# Editing a nanobody against the Lck SH2 domain

The target is the SH2 domain of the human tyrosine-protein kinase Lck.

Target sequence: WFFKNLSRKDAERQLLAPGNTHGSFLIRESESTAGSFSLSVRDFDQNQGEVVKHYKIRNLDNGGFYISPRITFPGLHELVRHYTNASDGLCTRLSRPC

Starting nanobody, numbered sequentially rather than by an antibody scheme: EVQLVESGGGLVQPGGSLTLSCAASGSIISIIYGAWYRQAPGKKRELVAGIDSDGRTSYMDSVKGRFTISRDNAKNSVYLQMNSLRAEDTAVYYCAALIDKRGDIEFYWGQGTLVTVSS

All structures and outcomes here are computed predictions, plausible but untested by experiment.

Variant 1. The binder takes three edits: I to V at position 32 in CDR1, D to Y at position 54 in CDR2, and K to Q at position 101 in CDR3. Here is the call: predicted binding is up. V32 rests against target L90 and C91, as isoleucine did, and position 101 has no stable contact either way. Y54 adds a hydrogen bond to the backbone of target C91, where aspartate had no lasting partner, but no single edit can be credited. This variant becomes the parent sequence.

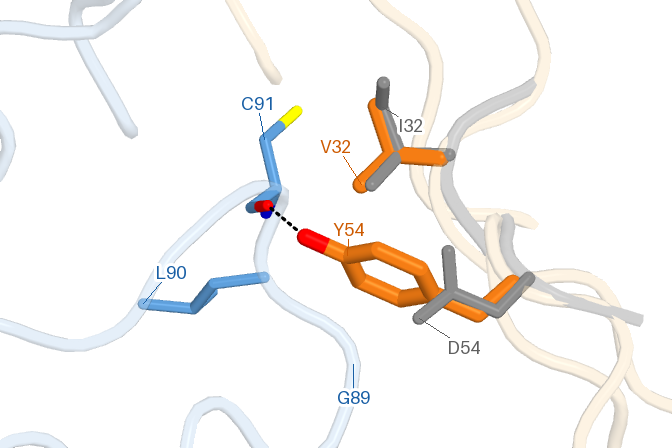
I to V at position 32 and D to Y at position 54 with target G89, L90 and C91, old side chains in gray, new ones in orange and target residues in blue. These views use one predicted model apiece and draw its polar contacts as dashes; a bond that most other predictions lack is treated as absent in the text.

Variant 2. The edit is S to T at position 58, in CDR2. All told, this variant is predicted to bind about as well as the parent sequence. Neither side chain holds a contact with the target, so the extra methyl group presumably has little to act on. S58 stays.

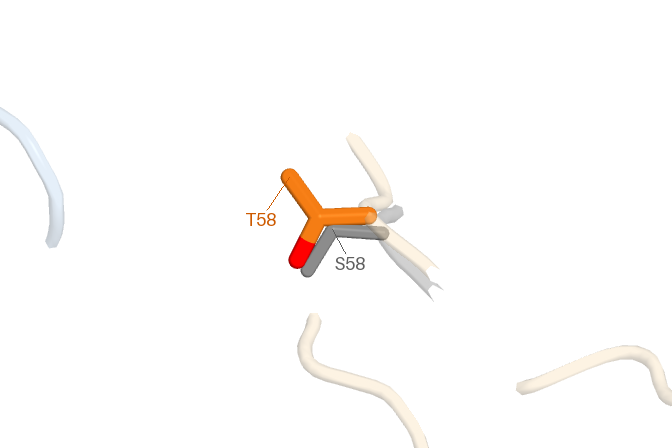
S to T at position 58, with no target residue near enough to draw.

Variant 3. Once Y to Q at position 33, E to Y at position 106 and F to Y at position 107 are introduced, the modelled interaction weakens sharply. In the parent sequence, Y33 of CDR1 hydrogen-bonds to target R70 and lies against R70 and G89. In CDR3, E106 forms salt bridges with target K56 and R58, while F107 covers target S68 and P69. The variant cannot be placed reliably, so its contacts are unknown. Losing a ring, losing a charge or burying a hydroxyl could each be costly. The edits are dropped.

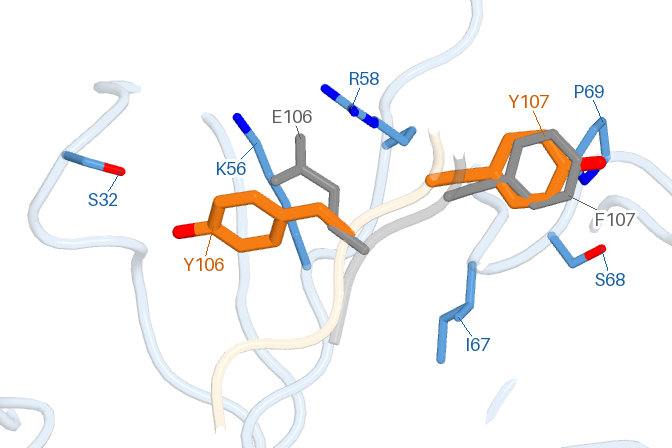
F to Y at position 107 and E to Y at position 106, with target S32, K56, R58, I67, S68 and P69.

Variant 4. CDR3 takes L to W at position 98, D to E at position 100 and R to Y at position 102. The call for this set: computed binding is far down. Before the edits, L98 nestles against target Y55 and I67, D100 pairs with target K53, and the backbone of R102 hydrogen-bonds to target R8. Afterward, no trustworthy binding arrangement emerges. Tryptophan may be too bulky for the space leucine fills, though its effect cannot be separated from the others. The parent sequence stands.

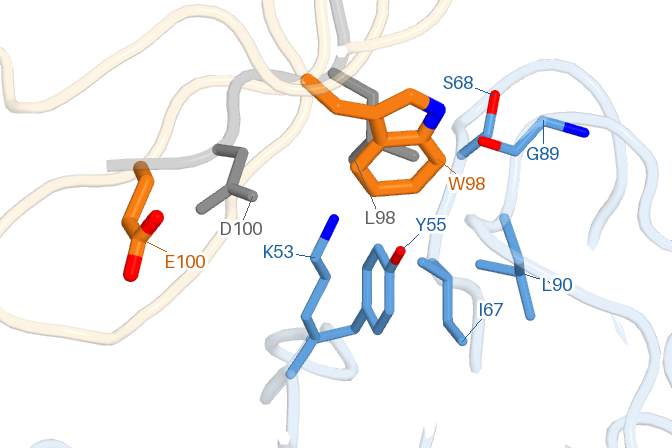
L to W at position 98 and D to E at position 100, with target K53, Y55, I67, S68, G89 and L90.

Variant 5. All told, the variant with F to S at position 107 is expected to bind the target much more weakly. Serine keeps this CDR3 position's backbone hydrogen bond to target R58 and adds one from its side chain, but the ring's packing against target S68 and P69 disappears. Elsewhere, binder V32 shifts from target L90 and C91 to G89, binder Y33 leaves G89, and framework Y37 picks up target P69. The new contacts apparently cannot replace a broad nonpolar face, which may also set how the nanobody sits. F107 stays.

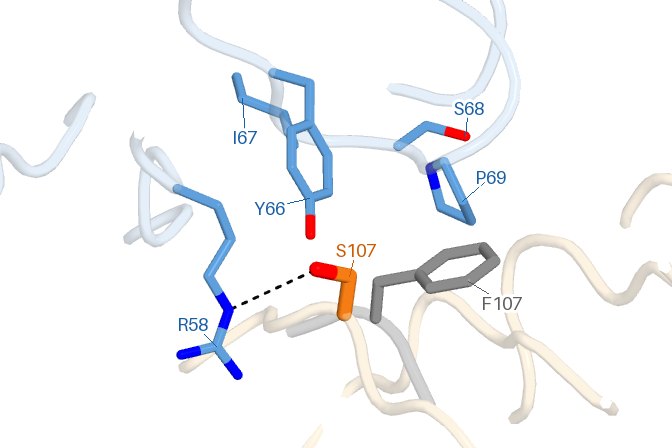
F to S at position 107, with target R58, Y66, I67, S68 and P69.

Variant 6. Once I to G at position 28 is introduced in CDR1, the predicted interaction strengthens slightly. Neither residue engages the target consistently. Binder Y33 stops packing against target R70, and binder L98 against target Y55, so the contacts do not explain the small gain. G28 joins the parent sequence.

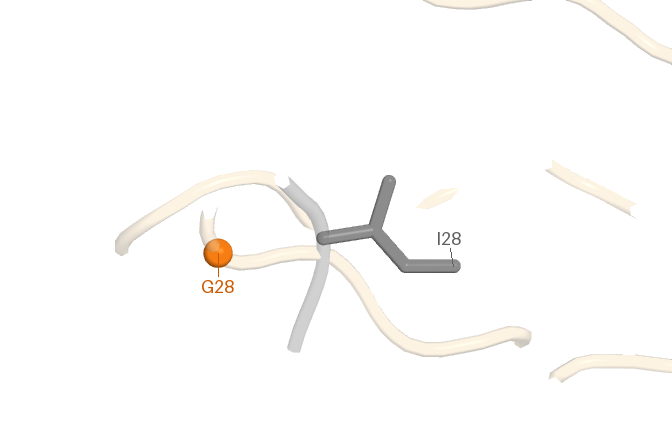
I to G at position 28, with no target residue within drawing range.

Variant 7. The edits are R to Q at position 56 in CDR2, with D to Q at position 100 and G to I at position 103 in CDR3. Here the call is that predicted binding is roughly flat. Q56 gives up arginine's hydrogen bond to target S87, and Q100 trades the salt bridge with target K53 for simple packing. I103 keeps the backbone pairing with target H54 and lays its side chain against that residue. Binder Y33 and L98 regain packing against target R70 and Y55, respectively, but binder R102 comes near target R8, a like charge. Gains and losses may cancel, or each may be small. None of the edits is kept.

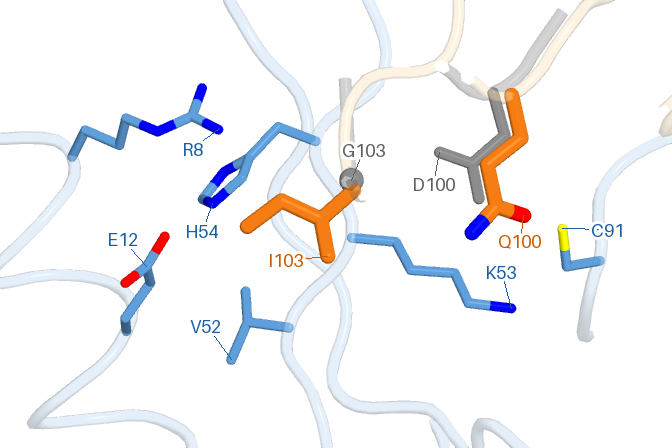
G to I at position 103 and D to Q at position 100, with target R8, E12, V52, K53, H54 and C91.

Variant 8. The binder takes D to T at position 52, L to T at position 98 and F to I at position 107. Taken together, it binds far more weakly in the model. In the parent sequence, D52 of CDR2 only grazes target G89, whereas L98 meets target I67 and F107 lies over target S68 and P69. The new placement is too uncertain to yield contacts. Shrinking both nonpolar CDR3 side chains is a plausible cause, consistent with variant 5, but no edit is isolated. All three are discarded.

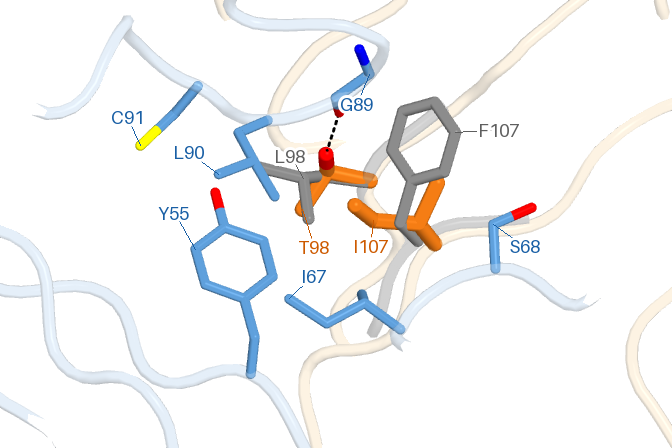
F to I at position 107 and L to T at position 98, with the old binder overlaid on the new pose beside target Y55, I67, S68, G89, L90 and C91.

Variant 9. Once D to E at position 100, D to Q at position 104 and E to Y at position 106 enter CDR3, the computed interaction weakens greatly. The original acids all form salt bridges with the target: D100 with K53, D104 with R8, and E106 with K56 and R58. The variant has no dependable pose. Removing negative charge opposite this basic surface probably hurts, although the longer acid at position 100 could contribute too. The parent sequence is unchanged.

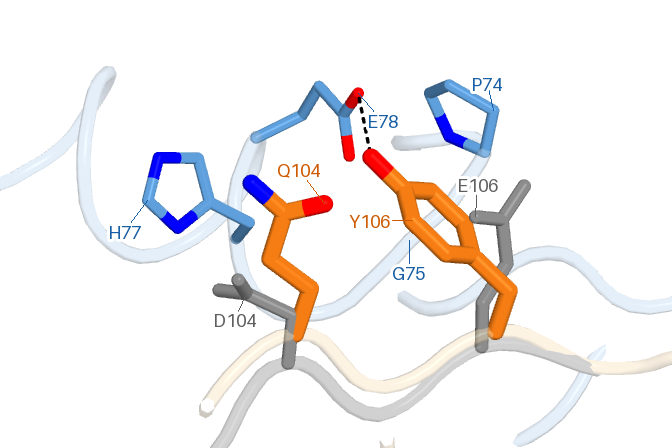
E to Y at position 106 and D to Q at position 104, with the old binder overlaid on the new pose beside target P74, G75, H77 and E78.

Variant 10. The edit is V to I at position 32, restoring the starting residue. The call for this reversion: expected binding is about level. Both branched side chains sit against target L90 and C91. Binder Y33 regains packing against target R70, while binder Y54 loses its hydrogen bond to C91. This suggests that valine is not the main source of the gain in variant 1. V32 stays.

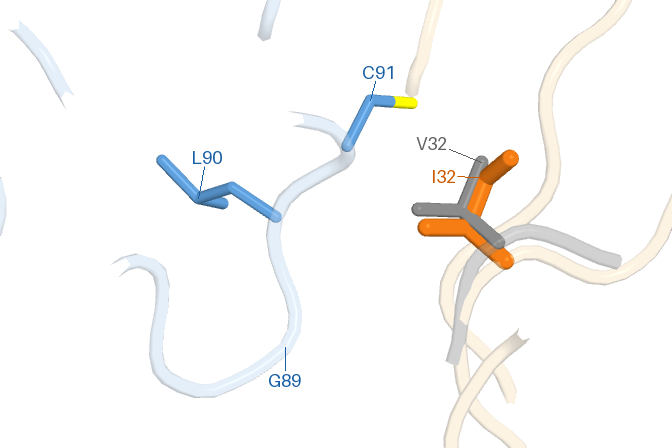
V to I at position 32, with target G89, L90 and C91.

Variant 11. Overall, the variant with D to E at position 104 is predicted to bind much more weakly. Glutamate keeps the salt bridge to target R8, reaches target R28 for another, and leans on target R8 and H54. Across the interface, however, binder V32 lets go of target L90 and C91, and binder Y33 of target G89. The charge is unchanged, so length is the likely problem: accommodating an extra methylene in CDR3 may pull CDR1 off its patch. D104 stays.

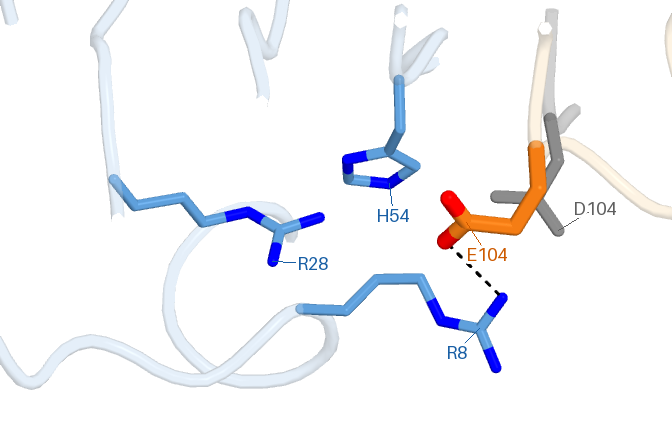
D to E at position 104, with target R8, R28 and H54.

Variant 12. Once S to I at position 53 is introduced in CDR2, the modelled interaction strengthens. Serine only brushes target L90 and C91, whereas isoleucine packs against C91, and binder Y33 again settles against target R70. The larger nonpolar side chain likely fills space beside this hydrophobic patch that serine leaves open. I53 joins the parent sequence.

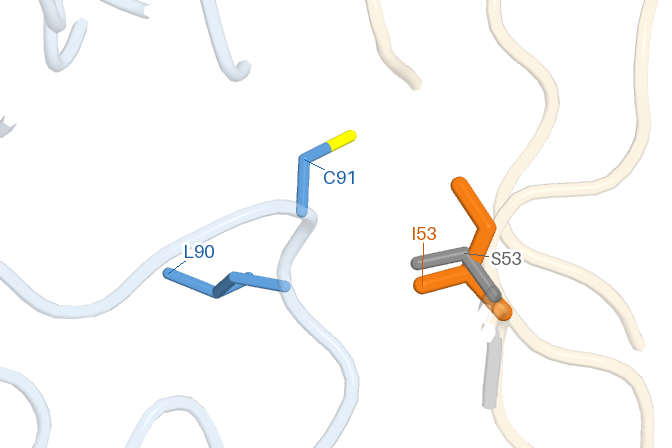
S to I at position 53, with target L90 and C91.

Variant 13. Here is the call for Y to H at position 54: predicted binding is essentially flat. Tyrosine's hydrogen bond to the backbone of target C91 gives way to a glancing contact from histidine. Binder L98 regains target Y55, while binder Y33 loses its packing against target R70. The hydrogen bond therefore looks dispensable, as in variant 10. The parent sequence keeps Y54.

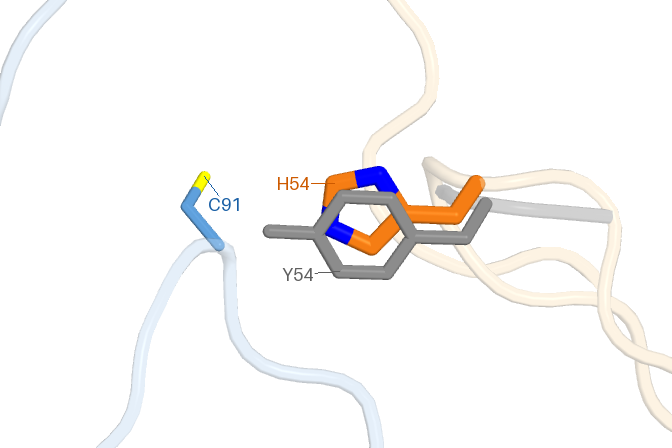
Y to H at position 54, with target C91.

Variant 14. The edit is G to D at position 28. All told, this variant is computed to bind much as the parent sequence does. Aspartate, like glycine, finds no lasting partner on the target. Packing lapses between binder Y33 and target R70, and between binder E106 and target R58, without evident cost. The slight gain in variant 6 thus seems not to require glycine specifically. G28 stays.

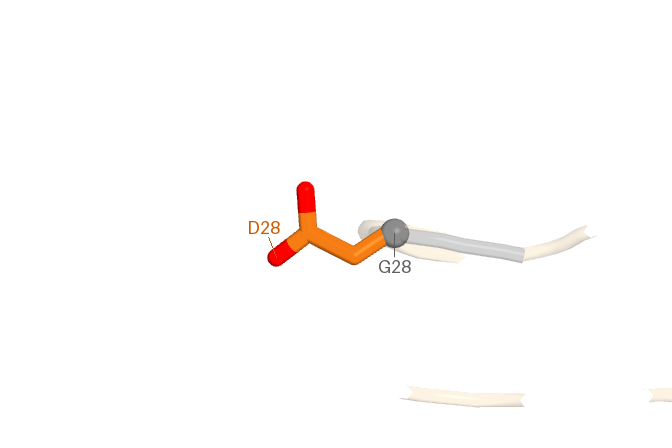
G to D at position 28, with no target residue close enough to show.

The best design is variant 12, which has a confidently modelled interface and is predicted to bind far better than the start. It carries I to G at position 28, I to V at position 32, S to I at position 53, D to Y at position 54 and K to Q at position 101.

Final sequence: EVQLVESGGGLVQPGGSLTLSCAASGSGISIVYGAWYRQAPGKKRELVAGIDIYGRTSYMDSVKGRFTISRDNAKNSVYLQMNSLRAEDTAVYYCAALIDQRGDIEFYWGQGTLVTVSS

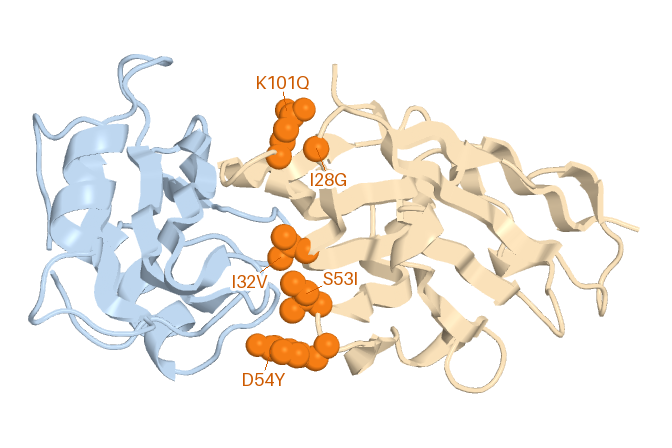
The whole final complex, with the target in pale blue, the binder in pale orange and side chains that differ from the start as orange spheres.

For this target, the predictions favor a CDR3 that pairs with a strand and complements the surrounding positive charge. Binder G103 and I105 bond backbone to backbone with target H54, and I105 also with K56. Binder D104 meets target R8, and binder E106 meets target K56 and R58. The salt bridge from binder D100 to target K53 appears more negotiable, at least alongside other edits.

They also favor nonpolar packing on the target's loops: phenylalanine at binder position 107 over S68 and P69, leucine at 98 against I67, valine or isoleucine at 32 against L90 and C91, and isoleucine at 53 against C91, the clearest gain from a single edit. Binder Y33 and framework Y37, L47 and W109 complete the interface around target P69 and R70. Binder position 54 accepts tyrosine or histidine, and positions 28 and 58 allow some latitude.

The predictions most clearly disfavor serine at binder position 107 and the longer acid at 104, both of which add polar contacts locally while displacing CDR1 contacts. Combinations that replace Y33, resize L98 or neutralize E106 also fare badly, though the blame within each remains unassigned.